# Reading an antibody interface on a DUF1858 domain

The surface this antibody Fv covers on its target, a DUF1858 domain-containing protein, is a largely polar helical face, bordered by a loop and the N-terminus. All structures and binding outcomes here come from prediction rather than measurement.

Target: MIKITSETKLSDILKEYPWLKDELVKISPKFKMLKTPIAKVMMRKVDISKMSKISEIDVNTIITKLNELIESHNNEN

Starting Fv: VH: EVQLVESGGGLVQPGGSLRLSCAASGFTLSNFVIHWVRQAPGKGLEWVASISGDGGSTYYADSVKGRFTISADTSKNTAYLQMNSLRAEDTAVYYCARGPAYYTPEGLFAYWGQGTLVTVSS VL: DIQMTQSPSSLSASVGDRVTITCRASQSISNALAWYQQKPGKAPKLLIYSASWLRSGVPSRFSGSRSGTDFTLTISSLQPEDFATYYCQQYYSTPYTFGEGTKVEIK

Computed backbone of the complex, before any changes:
């Protein structure tokens, strides 16, 4: 389980948890754009701080939800 | 799966001591903040103490400061609450809890153990 | 210390009713407010964090809201499994503090 901070890149998160790409809209509908082909290039530059600005959701809430989704998925085993 | 299991509760006389254990599984304890929260019979919830996963920072409610010590043994993946100078008002079910995320946010109790009962009575 | 004033202390409602529980912080806590459900003999269960964010697996009939220092837990259509005691809790700063609880009885 990777440590997620405000500076963690979305591309690093999705490298470890590729299934999360389809779950990002559960955090905010504003993340729908991150599923587009253009987003593949942008994901290397997007960190949690930028996701916070895009969605107007605070960093701690985004991190909390991401970790919740990761742990919920791992418990399916 | 994330699990927390408390043990070490029991009956103790006022002024006595007791050590509670919180055995963690499904995660590495040193990466998370561990908390103790208690509930007196028929009463509400009260935060007691917290320890950062690396053991470097400890925090205590005023009602227990100086009497209780929270600690962790990373080799056993277990946290402890040493309770000294126990009083009748310390009678409660004691829960250990973990946050939802690696260090952040600290005071959010996402995972709880089953609790262990401590009774302080003559 | 931040005091959490929760009301009502208890309520009775029928299956299908809309239930509202309120919690007021004695000072600003931003959105650092959680709601817990506790059934007799069980540990509390986290329902909502950040005032309005449903934890994964929590039914959508639960919702939370904030207005300043006033926080609300709403159950839109009460179910038999929802009888429990509910607690709010601030996690803005130590000491972390809980409301006194609201016992929901279903009749």
């Amino acid at each position: 389980m990777i440590k997620i901070t405000s500076e963690t890149k979305l591309s690093d998160i999705l490298k470890e948890y590729p299934w999360l790409k389809d779950e990002l809209v559960k955090i905010s509908p504003k993340f729908k754009m991150l599923k587009t082909p253009i987003a593949k290039v942008m994901m290397r530059k997007v960190d949690i701080s930028k996701m916070s600005k895009i969605s107007e959701i605070d960093v701690n809430t985004i991190i909390t939800k991401l970790n919740e989704l990761i742990e919920s998925h791992n418990n399916e085993n | 799966e994330v699990q927390l299991v408390e043990s070490g509760g029991g009956l103790v006389q006022p002024g006595g001591s007791l050590r509670l254990s919180c055995a963690a599984s499904g995660f590495t304890l040193s990466n998370f903040v561990i908390h103790w929260v208690r509930q007196a019979p028929g009463k509400g919830l009260e935060w007691v103490a917290s320890i950062s996963g690396d053991g470097g920072s400890t925090y205590y409610a005023d009602s227990v400061k100086g009497r209780f010590t929270i600690s962790a043994d990373t080799s056993k993946n277990t946290a402890y609450l040493q309770m000294n100078s126990l009083r009748a008002e310390d009678t409660a079910v004691y829960y250990c809890a973990r946050g939802p995320a690696y260090y952040t946010p600290e005071g959010l109790f996402a995972y709880w153990g089953q609790g262990t009962l401590v009774t302080v009575s003559s | 210390d931040i005091q959490m004033t929760q009301s009502p202390s208890s309520l009775s409602a029928s299956v299908g009713d809309r239930v509202t529980i309120t919690c007021r912080a004695s000072q600003s806590i931003s959105n650092a407010l959680a709601w817990y459900q506790q059934k007799p003999g069980k540990a509390p269960k986290l329902l909502i964090y950040s005032a309005s964010w449903l934890r994964s697996g929590v039914p959508s009939r639960f919702s939370g809201s904030r207005s300043g220092t006033d926080f609300t837990l709403t159950i839109s259509s009460l179910q038999p499994e929802d009888f429990a005691t509910y607690y709010c809790q601030q996690y803005y700063s130590t000491p972390y503090t809980f409301g006194e609880g609201t016992k929901v009885e279903i009749k």

Binder residues are marked VH or VL, and all others belong to the target. Numbering is sequential along each chain. Each mutant is built from and compared with the current lead, initially the starting Fv. Substitutions come in pairs, so neither can be judged alone.

## 1. VH Y102E and VL S56D

Swapped into the current lead, VH Y102E and VL S56D are predicted to impair binding. Originally, VH Tyr102 rests against Lys3, and VL Ser56 touches Glu68 and hydrogen-bonds to it through the backbone. The mutant has no reliable pose, but an aspartate beside Glu68 plausibly brings charge repulsion.

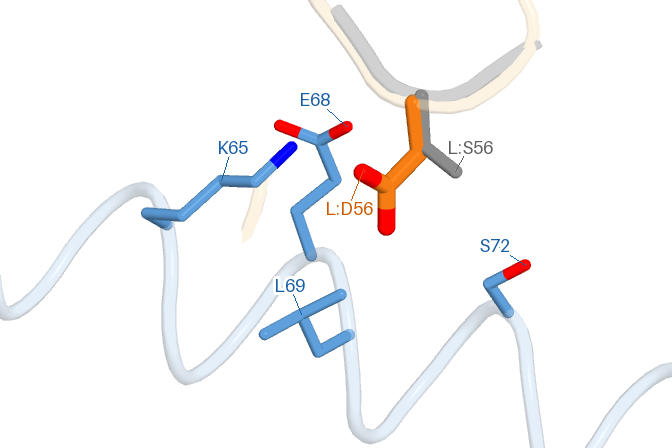
VL S56D, overlaid on the earlier pose near Lys65, Glu68 and Ser72, with the old side chain gray, the new one orange and target residues blue. In every panel, a dashed line is a polar contact in that particular model; the description keeps to bonds found in a majority of the models.

## 2. VH A101H and VL W53Y

VH A101H with VL W53Y renders the binder less potent in the model. In the current lead, VH Ala101 sits against Asn67, while VL Trp53 spreads over Ile27, Ile57, Thr61 and Lys65. Histidine may crowd the alanine's place, or tyrosine may suit the greasy patch poorly; the mutant's placement is too uncertain to tell.

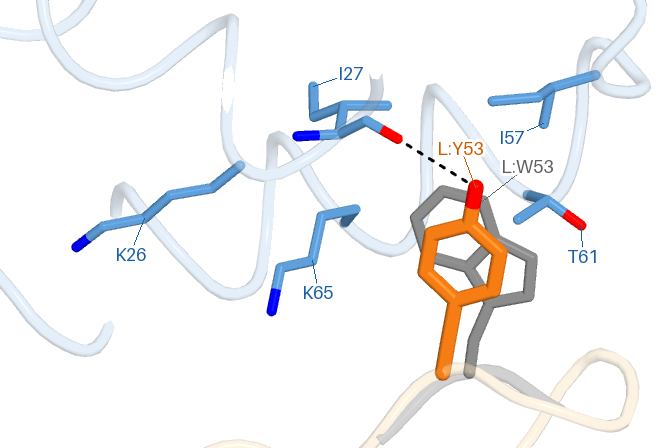
VL W53Y beside Ile27, Ile57, Thr61 and Lys65.

## 3. VL Y49D and VL W53R

The predicted outcome of VL Y49D and VL W53R is a loss of binding. The framework residue VL Tyr49 normally lies on Thr64 and hydrogen-bonds to Glu68. No dependable pose emerges, perhaps because the pair puts an acid near Glu68 and a positive charge among the isoleucines and Lys65.

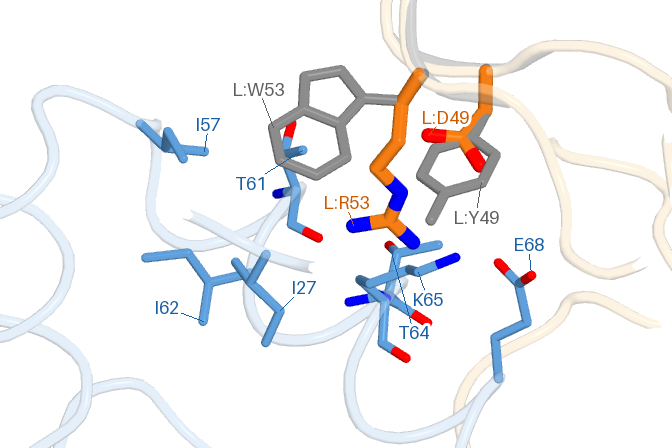
VL W53R and Y49D, overlaid on the earlier pose near Ile27, Ile57, Thr64, Lys65 and Glu68.

## 4. VH P100E and VL L54I

Introducing VH P100E and VL L54I weakens predicted binding. VH Pro100 contacts Thr64, whereas VL Leu54 only grazes Lys65 and Glu68. The model cannot place the mutant with confidence. Proline restrains the backbone, so replacing it might loosen CDR-H3.

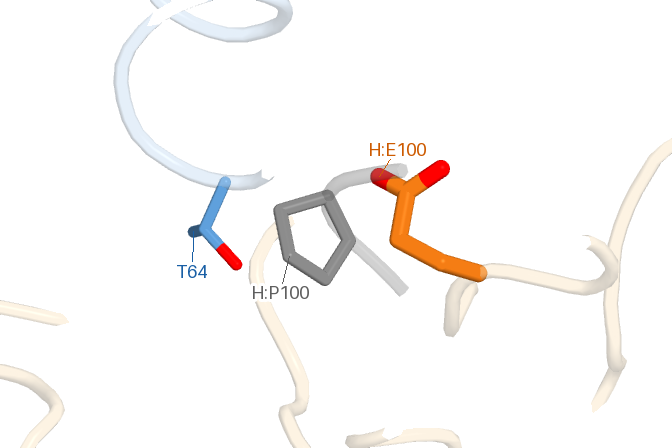
VH P100E, overlaid on the earlier pose beside Thr64.

## 5. VH R98L and VH L108R

VH R98L with VH L108R makes the Fv a weaker binder in the prediction. Leucine cannot reproduce the salt bridge from VH Arg98 to Glu71. The new arginine, replacing a leucine that just brushes Thr64, apparently does not compensate, though the mutant's pose is unresolved.

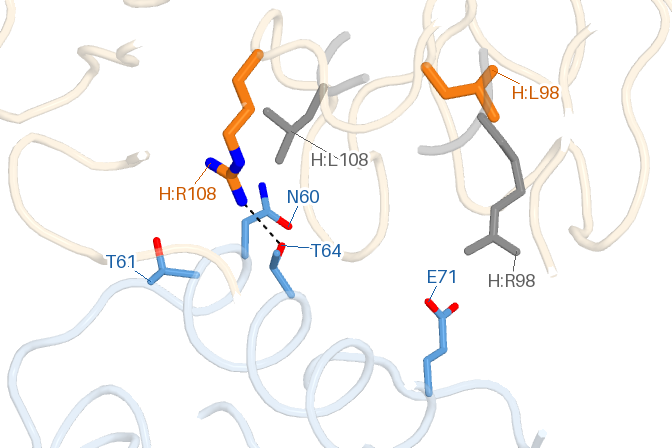
VH L108R and R98L with Asn60, Thr61, Thr64 and Glu71.

## 6. VH Y111S and VL Y49R

The computed result of VH Y111S and VL Y49R is reduced binding, again without a trustworthy pose. VH Tyr111 both leans on and hydrogen-bonds to Glu71, and serine is probably too short to do so. Arginine could complement Glu68, but lacks the flat ring that VL Tyr49 lays on Thr64.

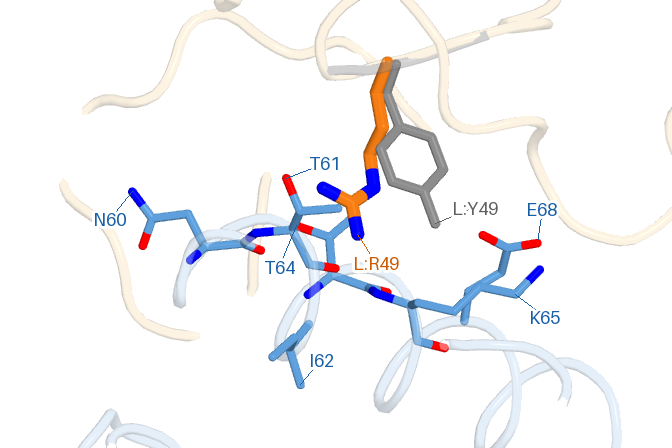
VL Y49R, overlaid on the earlier pose near Thr64, Lys65 and Glu68.

## 7. VL L54V and VL S56Y

Placed in the current lead, VL L54V and VL S56Y boost predicted binding. VL Tyr56 keeps the serine's contacts with Glu68, extends along the helix to Ser72 and Glu76, and hydrogen-bonds to Glu76. VL Val54 gains a backbone hydrogen bond to Lys65, and VL Tyr49 settles against Lys65 and Glu68. Broader coverage of the helix is a likely explanation. This mutant becomes the current lead.

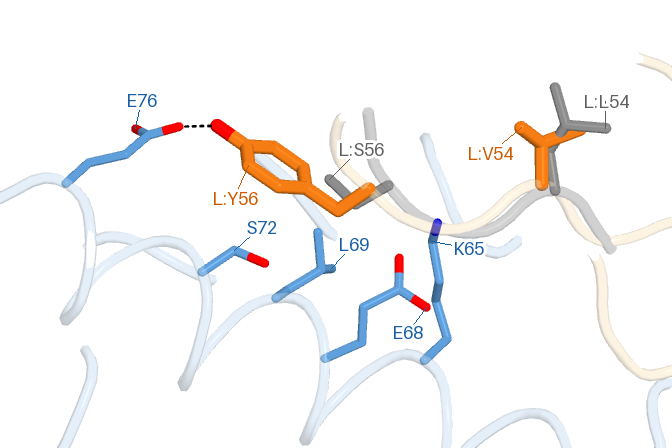
VL S56Y and L54V with Lys65, Glu68, Ser72 and Glu76.

## 8. VH R98Y and VL S50K

VH R98Y with VL S50K leaves the binder far less potent in the model. The pair removes the arginine that bridges to Glu71 and the small serine that hydrogen-bonds to Thr61. No credible pose remains, so lost charge pairing and crowding by lysine are only possible causes.

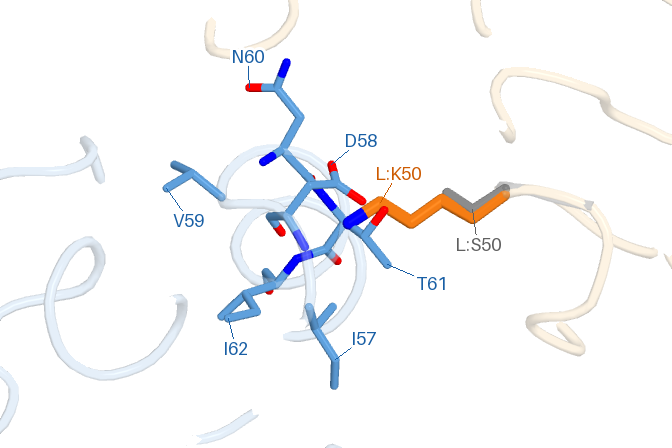
VL S50K, overlaid on the earlier pose near Ile57, Asp58 and Thr61.

## 9. VH E106K and VL A32Y

The predicted outcome of VH E106K and VL A32Y is a gain in binding. VH Glu106 hydrogen-bonds to Asn60, while its lysine replacement makes no lasting contact. Instead, VL Tyr32 reaches Asn60 with a hydrogen bond, where alanine made no steady contact. VH Thr104 also bonds to Asn60, and VL Asn31 to Asp58. This network seems to outweigh the Lys65 contacts lost by VL Tyr49 and VL Val54. Both substitutions are carried forward.

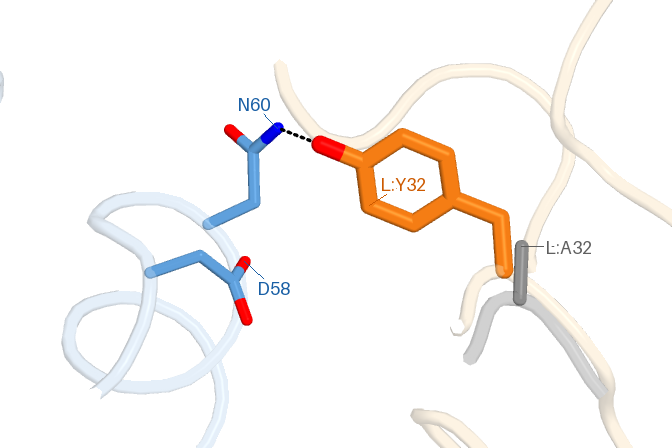
VL A32Y beside Asp58 and Asn60.

## 10. VH L108G and VL Y32F

Swapping in VH L108G and VL Y32F impairs modelled binding. Lacking a hydroxyl, VL Phe32 only skims Asp58 and Asn60, and VH Gly108 gives up the leucine's light touch on Thr64. VH Thr104 loses its bond to Asn60 and VH Pro100 its contact with Thr64. New packing by VH Tyr103 on Lys3 and Ile4 apparently cannot compensate.

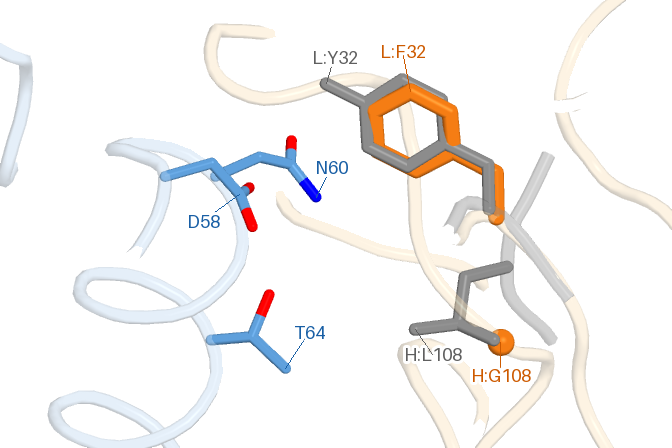
VL Y32F and VH L108G with Asp58, Asn60 and Thr64.

## 11. VH L108S and VL Y56R

VH L108S with VL Y56R lowers the binder's predicted potency. VL Arg56 still contacts Glu68 and Ser72, but loses the Glu76 hydrogen bond despite its complementary charge. VH Ser108 makes no steady contact. VH Thr104 and VL Tyr32 release Asn60, although VH Lys106 gains a backbone bond to it. As with glycine, VH Pro100 leaves Thr64, suggesting that VH Leu108 supports the loop.

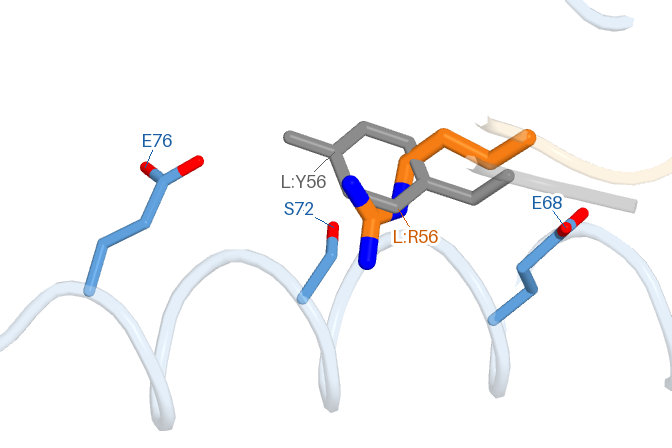
VL Y56R with Glu68, Ser72 and Glu76.

## 12. VH Y111G and VL S50F

The modelled effect of VH Y111G and VL S50F is a loss of binding. Glycine abandons Glu71, and phenylalanine touches Thr61 without the serine's hydrogen bond. VL Tyr32 shifts from Asn60 to Asp58, while the bonds from VH Thr104 and VL Asn31 disappear. The thinner polar network probably contributes.

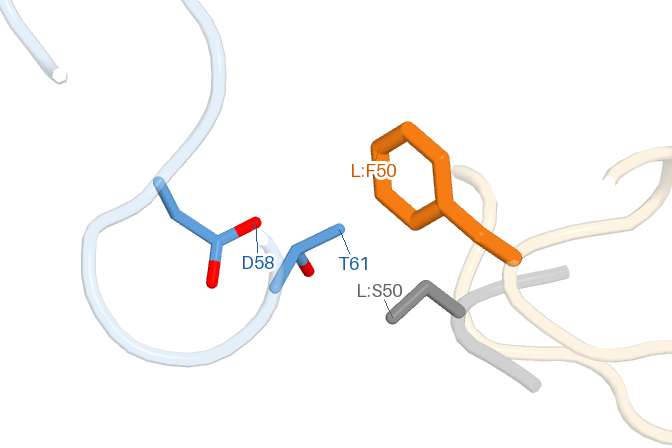
VL S50F beside Asp58 and Thr61.

## 13. VH Y102R and VL V54I

Added to the current lead, VH Y102R and VL V54I are expected to impair binding. VH Arg102 lies against Lys3 as the tyrosine did, and VL Ile54 forms a backbone hydrogen bond to Lys65, which the valine now only grazes. These contacts do not explain the decline.

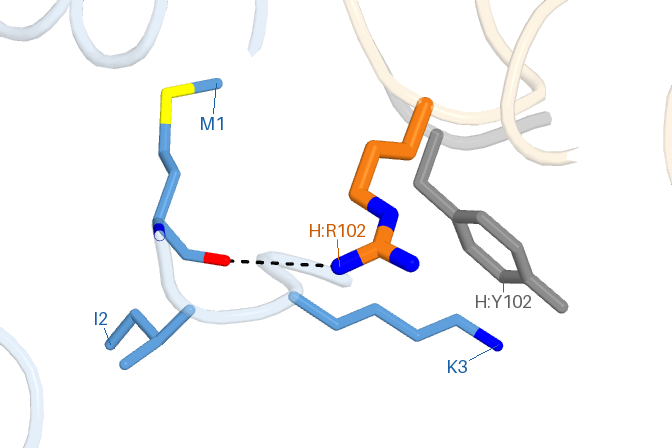
VH Y102R beside Met1, Ile2 and Lys3.

## 14. VH T104Y and VL W53F

VH T104Y with VL W53F renders the binder more potent in the prediction. VH Tyr104 trades the threonine's Asn60 hydrogen bond for packing there and a bond to Thr64. VL Phe53 keeps Ile57 and Thr61 but relinquishes the tryptophan's contacts with Ile27 and Lys65. VL Tyr49 now hydrogen-bonds to Lys65, and VL Tyr32 adds packing and a bond to Asp58. The gain may reflect a better overall fit, and this mutant becomes the current lead.

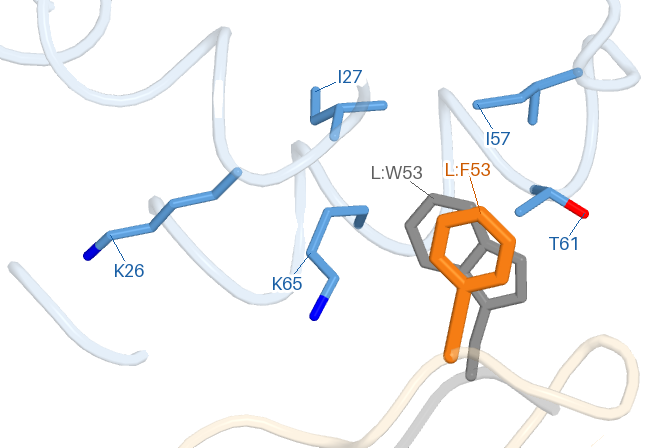
VL W53F with Ile27, Ile57, Thr61 and Lys65.

## 15. VH Y111F and VL Y32K

The predicted outcome of VH Y111F and VL Y32K is weaker binding. VH Phe111 stays against Glu71 but cannot hydrogen-bond to it. VL Lys32 forms a salt bridge with Asp58, replacing tyrosine's bonds to both Asp58 and Asn60, and VH Tyr104 loses its bond to Thr64. The new ion pair seems insufficient to offset these losses.

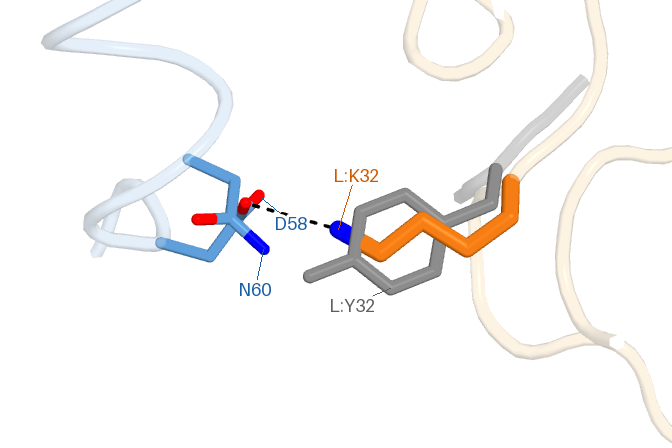
VL Y32K beside Asp58 and Asn60.

## The resulting design

Mutant 14 is the best overall, with a confidently modelled interface and far better predicted binding than the starting Fv. It carries VH T104Y and E106K, plus VL A32Y, W53F, L54V and S56Y.

Final Fv: VH: EVQLVESGGGLVQPGGSLRLSCAASGFTLSNFVIHWVRQAPGKGLEWVASISGDGGSTYYADSVKGRFTISADTSKNTAYLQMNSLRAEDTAVYYCARGPAYYYPKGLFAYWGQGTLVTVSS VL: DIQMTQSPSSLSASVGDRVTITCRASQSISNYLAWYQQKPGKAPKLLIYSASFVRYGVPSRFSGSRSGTDFTLTISSLQPEDFATYYCQQYYSTPYTFGEGTKVEIK

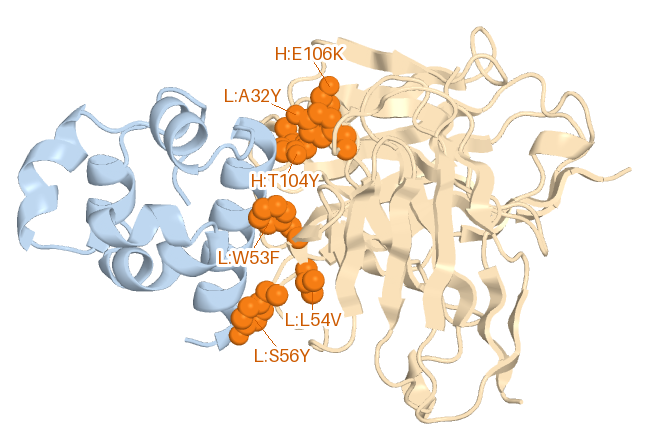
The final complex, with the target pale blue, the binder pale orange and side chains that differ from the start as orange spheres.

## What this target wants

The predictions favor tyrosines that both pack and hydrogen-bond along this polar face: VL Tyr32 at Asp58 and Asn60, VH Tyr104 at Asn60 and Thr64, VL Tyr49 at Thr64, Lys65 and Glu68, VH Tyr111 at Glu71, and VL Tyr56 from Glu68 to Glu76.

They also favor keeping VH Arg98 paired with Glu71, a small hydroxyl side chain at VL 50 for Thr61, and a hydrophobic ring at VL 53 over Ile57. VH Pro100, Ala101, Tyr102 and Leu108 appear best left alone.

Within the limits of paired substitutions, the predictions disfavor acids near Glu68, bulk at VL 50, and stripping hydroxyls from the bonding tyrosines. Replacing those tyrosines with charged residues is disfavored too, even when the target offers the opposite charge.